The target is indole-3-glycerol-phosphate synthase from Enterobacteriaceae.

Target sequence: MQTVLAKIVADKAIWVEARKQQQPLASFQNEIVPTQRNFYDALAGTRTAFILECKKASPSKGLIREDFDPAAIASIYKHYASAISVLCDEKYFQGSFDFLPIVSQVAPQPILCKDFTIDPYQIYLARYYQADACLLMLSVLDDEQYRQLSAVAHSLNMGVLTEVSNEEELGARHRPEGEGGGH

Starting minibinder sequence: MKRLLGVGDSEFARIVREVIEPFAKLGIGSSVTAEELVKQFRELAAKRDDDDDDSVIEVDDDDSPFSAYVISR

In silico complex, binder last:
């Protein structure tokens, strides 16, 4: 387990099990409502679509922006973005699921939960916190995991942004799952 | 690729500047100017001029808090 990505995923598995103890799915599952903000439609509605994101920290740099205010960021992005990406990984990005509802209340755009998603629990949690899409990484997930997690997201009317390469070069390719066709 | 940035580049560049300019006012991208980010977007688009399938380009700089996904039609 020697890559940075492999270490992040291992730590995420630990985080997920700890969060399940603090906030079991059964404690909020009956409050989950499918989203009304369609991620795929929002990306289809412009000639060029932008998913805008602001990072507080990164694995390689640590803290980048100490005065990180998701409401202030959303108040700017809502005028330009087709969707807004919110980093939810705590350990490596100093993100939080708590940022999701803050951004959702300020901006009408669909909100992408930018996380290392490996467990259905994370998708239910993201929807409970008002996310409208999630990131799924093929460098992390095998085909069966990807299909399972995509199905969970779509059962909640959430979109999927699929990362098909984890190359560090600028311009790594991503695809919105089900654009134009739906699932 | 040229359709992503070549065609409608003035509109694309204006949108990126309008997002980056307010973002810079919040101090989010202080290490990079709006002009440099627009240049980076154009360079990324030029590298992908072979195919015109729907594509997602990630613009991410480890030194900057700003990142984006750009989706072409």
């Amino acid at each position: 387990m020697q890559t940075v990505l492999a270490k992040i995923v291992a730590d995420k598995a630990i985080w997920v099990e700890a969060r399940k103890q603090q906030q079991p799915l059964a404690s909020f599952q009956n409050e989950i409502v499918p989203t009304q903000r369609n991620f795929y439609d929002a990306l289809a509605g412009t000639r060029t679509a932008f998913i805008l994101e602001c990072k507080k920290a990164s694995p390689s740099k640590g803290l980048i922006r100490e005065d990180f205010d998701p409401a202030a960021i959303a108040s700017i992005y809502k005028h330009y973005a087709s969707a807004i990406s919110v980093l939810c990984d705590e350990k490596y990005f100093q993100g939080s699921f708590d940022f999701l509802p803050i951004v959702s209340q300020v901006a009408p755009q669909p909100i992408l939960c930018k996380d290392f998603t490996i467990d259905p629990y994370q998708i239910y949690l993201a929807r409970y916190y008002q996310a409208d899409a999630c990131l799924l990484m093929l460098s992390v997930l095998d085909d069966e995991q990807y299909r399972q997690l995509s199905a969970v997201a779509h059962s909640l009317n959430m979109g999927v942004l699929t990362e098909v390469s984890n190359e560090e070069e600028l311009g790594a390719r991503h695809r919105p799952e089900g654009e134009g066709g739906g699932h | 690729m040229k359709r992503l940035l070549g065609v409608g580049d003035s509109e694309f560049a204006r949108i990126v500047r309008e997002v980056i300019e307010p973002f810079a006012k919040l101090g989010i991208g202080s290490s990079v100017t709006a002009e440099e980010l627009v240049k980076q977007f154009r360079e990324l688009a030029a590298k992908r001029d072979d195919d015109d399938d729907d594509s997602v380009i990630e613009v991410d700089d480890d030194d900057s808090p700003f990142s984006a996904y750009v989706i072409s039609r």

All structures and binding effects described here are computed, not measured in a laboratory.

Trial 1 mutates the binder's Phe12 to Tyr, Glu18 to Tyr, Ile28 to Leu and Val70 to Pro. Predicted affinity falls, and no reliable complex emerges. Originally, Phe12 and Val70 rest against target Phe50, Glu18 against target Tyr80, and Ile28 against target Arg65. Proline may disrupt the strand at position 70, but its effect is not isolated.

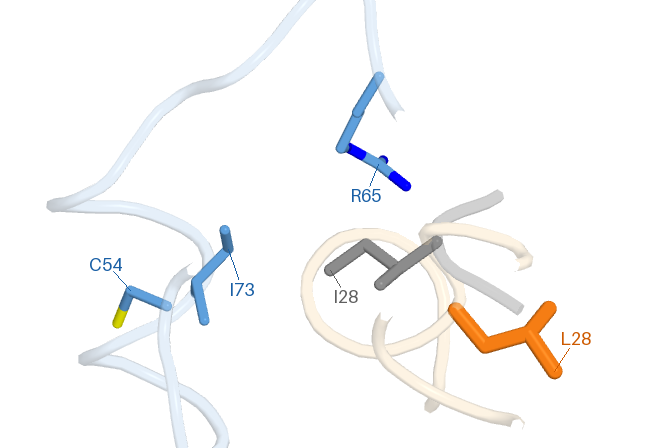
Ile28 to Leu near target Cys54, Arg65 and Ile73, with the old side chain gray, the new one orange and target residues blue. The close-ups each come from a single predicted structure, whose polar contacts are dashed; the description keeps to bonds found in a majority of the models.

Trial 2 changes Phe23 to Gly, Asp53 to Leu, Tyr69 to Phe and Val70 to Thr. Computed binding goes down, leaving the pose uncertain. The mutations remove a ring touching target Tyr77, a charge paired with target Arg175 and a hydroxyl bonded to target Lys114, and add polarity beside target Phe50. Any of these could contribute.

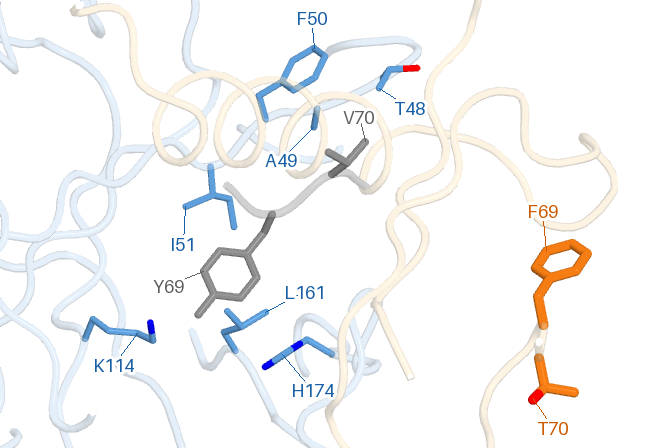
Tyr69 to Phe and Val70 to Thr, overlaid on the earlier pose, near target Phe50, Ile51 and Lys114.

In trial 3, Pro65 to Leu is expected to reduce affinity. This loop proline contacts target Ile64 and Arg65 and forms a backbone hydrogen bond with target Lys55. The variant cannot be placed reliably, perhaps because the rigid ring held the loop in shape.

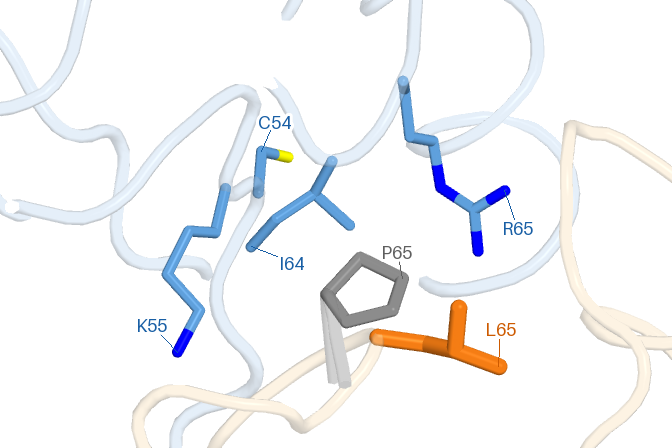
Pro65 to Leu near target Lys55, Ile64 and Arg65.

Trial 4 pairs Arg48 to Glu with Ser67 to Lys. Predicted affinity falls, with no dependable pose. Arg48 has no steady partner, whereas Ser67, in the binder's second strand, hydrogen-bonds to target Glu53 through both backbone and side chain. Lysine complements that glutamate's charge but may be too long.

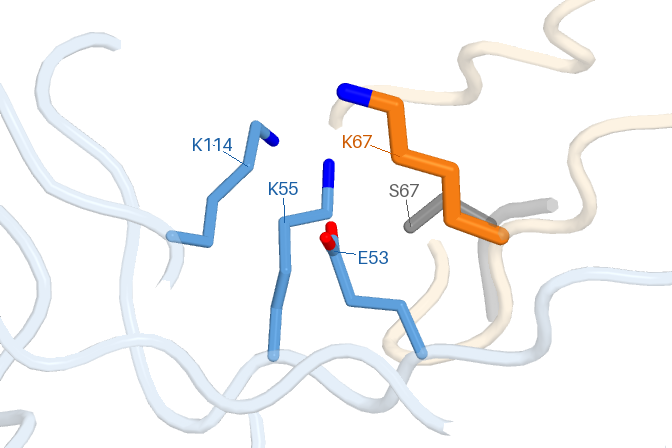
Ser67 to Lys near target Glu53, Lys55 and Lys114.

Trial 5 tests Ser67 to Glu alone, and computed binding again goes down without a clear pose. Repulsion from target Glu53 is plausible. Since neither charge has helped, however, the site may simply suit a small hydroxyl.

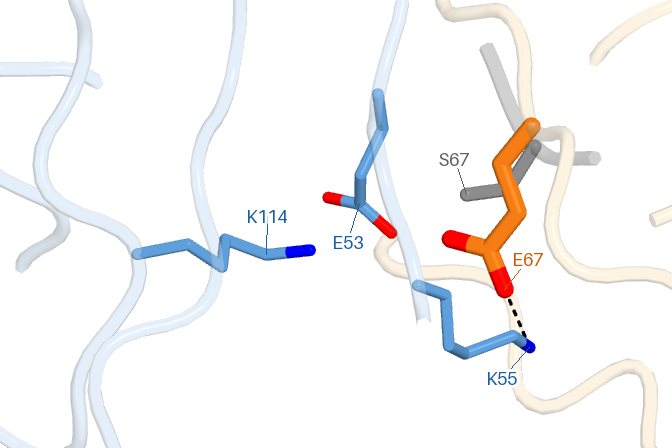
Ser67 to Glu near target Glu53, Lys55 and Lys114.

Phe23 to Glu, in trial 6, lowers predicted affinity and leaves the binder's position unresolved. The phenylalanine reaches from the first helix to target Tyr77. Like the earlier glycine, glutamate probably cannot replace that broad nonpolar contact.

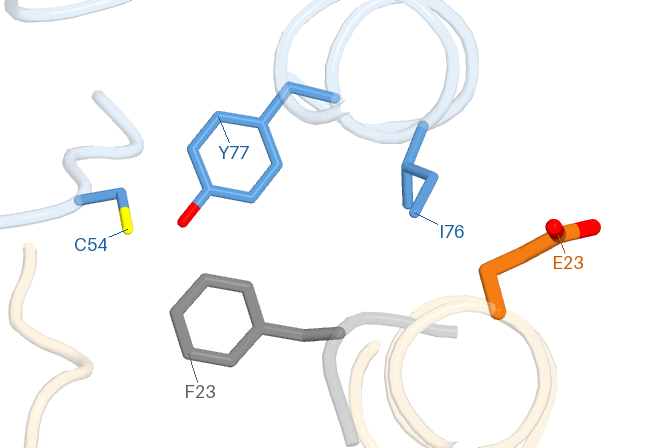
Phe23 to Glu, overlaid on the earlier pose, near target Ile76 and Tyr77.

Trial 7 combines Val19 to Leu with Asp63 to Tyr. The pair is expected to reduce affinity and yields no trustworthy complex. Leucine may crowd the spot where valine meets target Leu52, while tyrosine cannot keep aspartate's salt bridge to target Lys61.

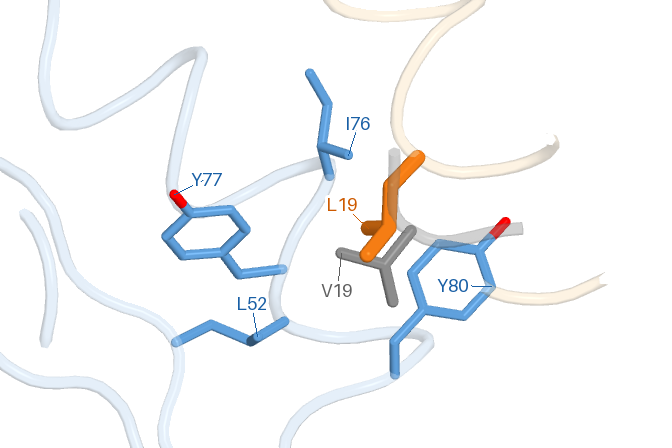
Val19 to Leu near target Leu52, Ile76, Tyr77 and Tyr80.

With Arg48 to Phe and Tyr69 to Leu in trial 8, computed binding is about unchanged, and the starting design remains the current lead. Neither residue at position 48 engages the target steadily. Leu69 keeps the backbone bond to target Ile51 and contacts with target Ile51, Leu161 and His174, but loses the bond to target Lys114. Hydrogen bonds from binder Val56 and Ser67 also disappear. Nonpolar bulk may therefore be the main requirement at position 69.

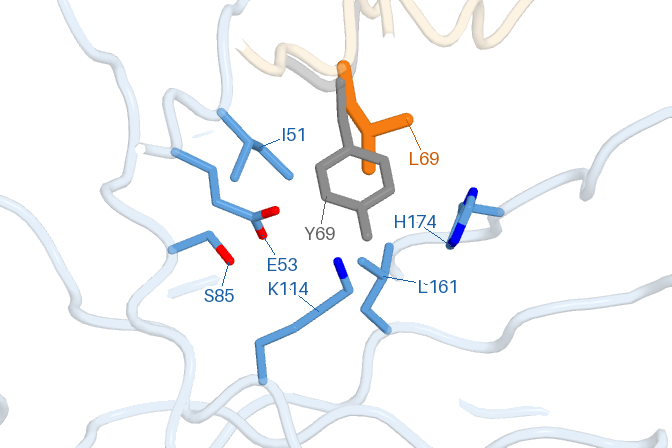
Tyr69 to Leu near target Ile51, Lys114, Leu161 and His174.

Trial 9 introduces Leu44 to Tyr and Asp61 to Glu. Predicted affinity falls, and the pose becomes uncertain. Leu44, in the second helix, only grazes target Leu170, and Asp61 has a backbone hydrogen bond to target Lys55. These contacts offer no clear explanation.

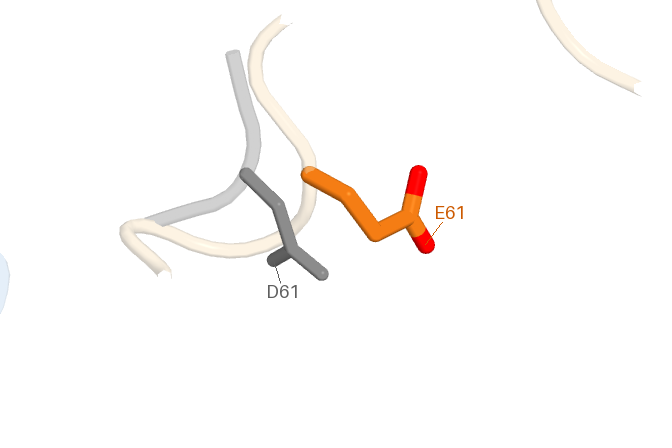
Asp61 to Glu, with no target residue close enough to be drawn.

In trial 10, Val70 to Ala and Arg73 to Gln send computed binding down, with no reliable placement. Alanine offers target Phe50 less surface than valine. Glutamine may fall short of the target's Leu43 backbone and Ala44, which the terminal arginine reaches.

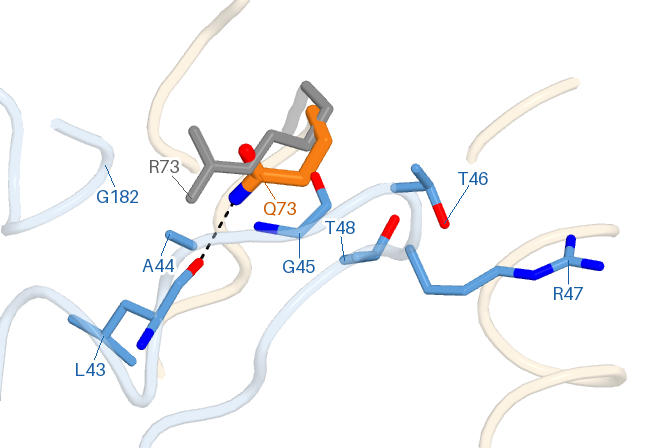
Arg73 to Gln near target Leu43, Ala44 and Arg47.

Trial 11 changes Glu58 to Tyr in the first strand. Predicted affinity rises, making this the current lead. The glutamate touched target His174 but lay near the like charge of target Glu163. Tyrosine instead hydrogen-bonds to target Glu53 and Lys114 and contacts target Gly171. The gain probably reflects both relieved repulsion and a hydroxyl that can donate and accept hydrogen bonds.

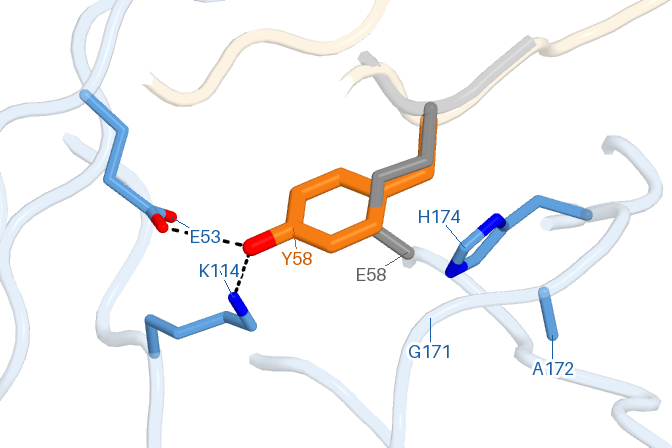
Glu58 to Tyr near target Glu53, Lys114, Gly171 and His174.

Glu21 to Asp and Arg48 to Tyr, in trial 12, are expected to reduce affinity. In the current lead, Glu21 touches and hydrogen-bonds to target Tyr80. The shorter aspartate does neither, and position 48 still lacks a steady partner. The pose shifts, and the first helix loses contacts with target Phe50, Ile76 and Tyr80, so reach may matter here.

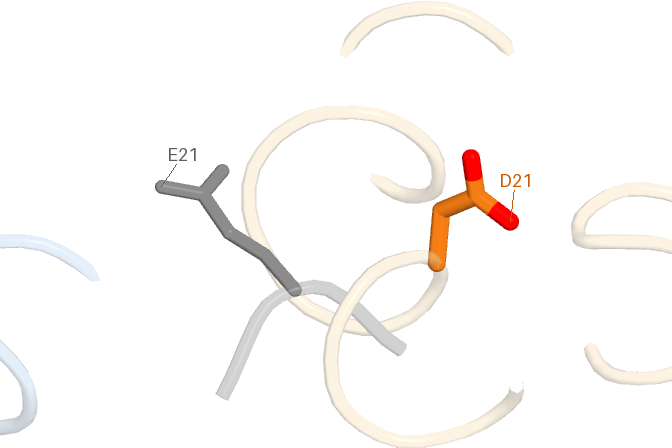
Glu21 to Asp, with the old binder overlaid on the new pose and no target residue close enough to be drawn.

Trial 13 makes Asp62 to Ser and Phe66 to Met. Computed binding goes down sharply, and no credible pose remains. Both original residues brush target Lys55, and Asp62 also skirts target Ser58, Ser60 and Lys61. Such light contacts hardly explain the drop, though losing an acid near lysines may contribute.

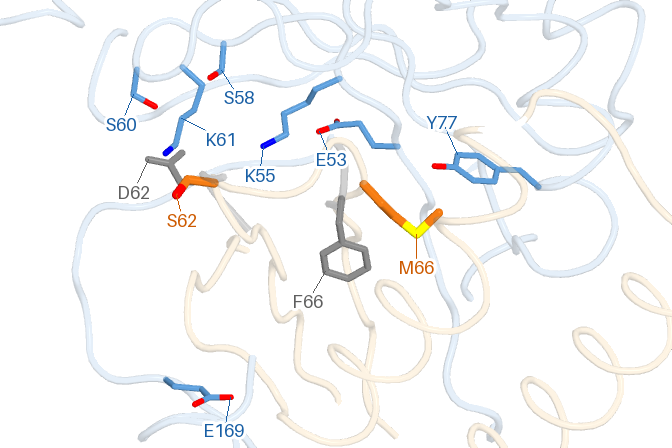
Asp62 to Ser and Phe66 to Met near target Lys55, Ser60, Lys61 and Tyr77.

Trial 14 brings Gly8 to Ala and Gly29 to Glu. Predicted affinity rises substantially, and both mutations enter the current lead. Neither glycine had a steady contact. Ala8 only skims target Thr48 and Phe50, and Glu29 finds no consistent partner. However, binder Glu11 and Phe12 gain contact with target Phe50, and binder Ile15 with target Leu52, while a few contacts elsewhere lapse. Alanine may stabilize the first helix, though the two mutations' effects cannot be separated.

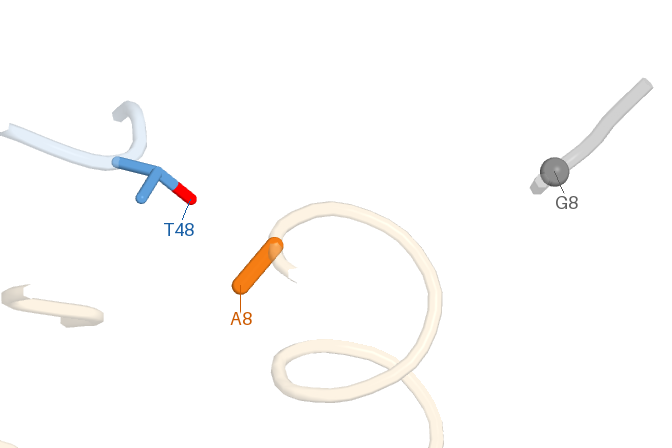
Gly8 to Ala near target Thr48, with the old binder overlaid on the new pose.

Asp62 to Tyr, alone in trial 15, is expected to reduce affinity greatly and leaves no settled pose. Aspartate here hydrogen-bonds to target Ser60 and lies against target Lys61. Taken with the earlier serine variant, this suggests that the loop needs a compact, negatively charged group.

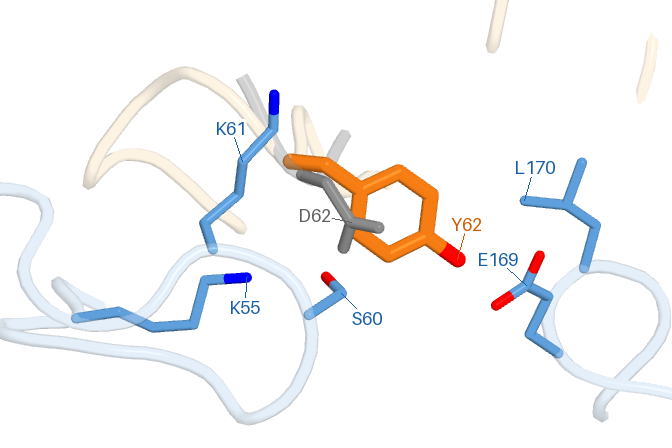
Asp62 to Tyr near target Lys55, Ser60 and Lys61.

In trial 16, Pro22 to Asp and Asp61 to His raise computed binding and are carried forward. Asp22 keeps proline's contact with target Ile76 and adds a hydrogen bond to target Tyr80. Removing proline may also relax the helix. His61 merely brushes target Lys55, losing the backbone bond. Position 22 thus seems the likelier contributor, although it is not tested alone.

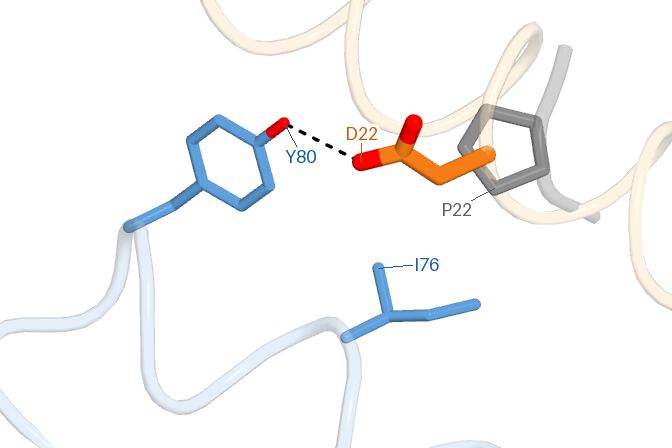
Pro22 to Asp near target Ile76 and Tyr80.

Trial 17 changes Ile28 to Leu and Glu29 to Leu. Predicted affinity falls steeply. Ile28's nonpolar contact with target Arg65 gives way to a backbone hydrogen bond, while position 29 loses the backbone bond it had by now formed with that arginine. Binder Leu26 also leaves target Ala72. Despite new contacts elsewhere, this loop may fit better with isoleucine's shape, glutamate's charge or both.

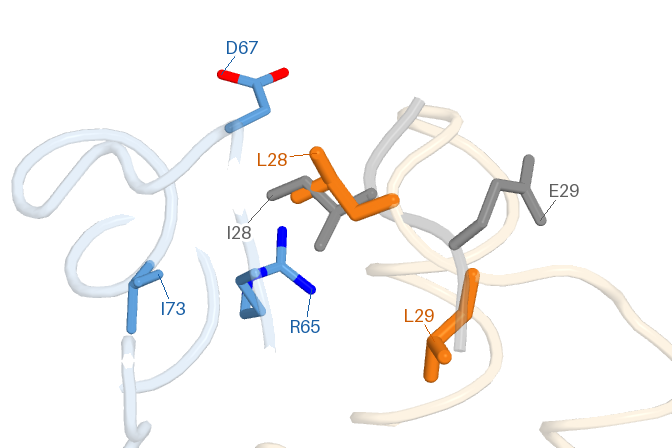
Ile28 to Leu and Glu29 to Leu near target Arg65, Asp67 and Ile73.

Trial 18 combines Gly6 to Lys, Glu18 to Ala, Ile20 to Phe and Asp52 to Glu. The set is expected to enhance affinity and is kept. Ala18 still touches target Tyr80 but gives up glutamate's hydrogen bond, and the other positions have no steady contacts before or after. Binder Val7 and Glu11 now engage target Thr48, the latter with a hydrogen bond. Lysine and alanine both favor helices, so a firmer first helix is a plausible but unproven cause.

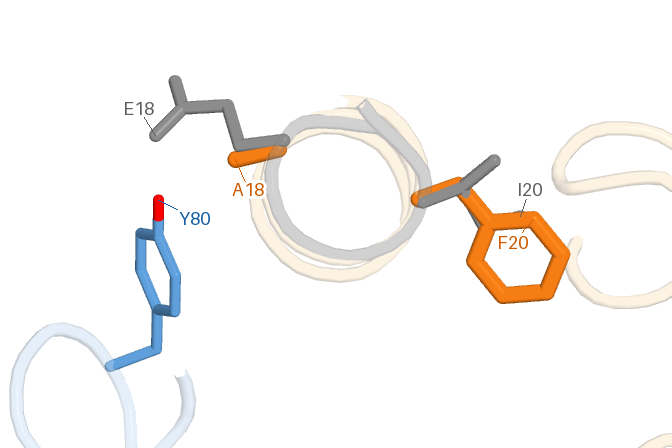
Glu18 to Ala and Ile20 to Phe, with target Tyr80.

The best design carries the mutations of trials 11, 14, 16 and 18. Its interface is confidently modelled, and its predicted affinity is far above the starting design's.

Final sequence: MKRLLKVADSEFARIVRAVFEDFAKLGIESSVTAEELVKQFRELAAKRDDDEDDSVIYVDHDDSPFSAYVISR

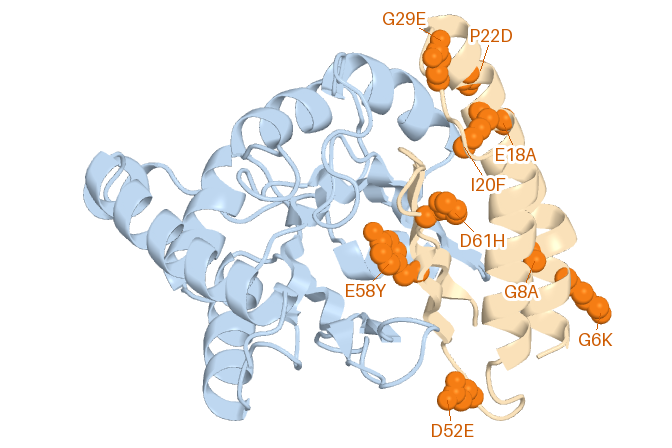
The final complex, with the target pale blue, the binder pale orange and side chains that differ from the start as orange spheres.

The predictions favor a binder that pairs a strand with the target's Ala49, Ile51 and Glu53 and lays a helix over its Phe50, Leu52, Ile76, Tyr77 and Tyr80. In and just before that strand, they favor proline at binder position 65, serine at 67, a sizeable nonpolar group at 69 and branched nonpolar residues at 70 and 71. The helix uses nonpolar side chains at 12, 15, 19 and 26, phenylalanine at 23, and an aspartate at 22 bonded to target Tyr80.

Around this core, the models favor tyrosine at binder position 58 to bridge target Glu53 and Lys114, and aspartates at 60, 62 and 63 facing target Lys55, Ser60 and Lys61. Helix-forming residues at 6 and 8 appear helpful, though they are tested only in combinations. The predictions argue against an acid at 23, 58 or 67, leucine at 65, tyrosine at 62, and leucines together at 28 and 29.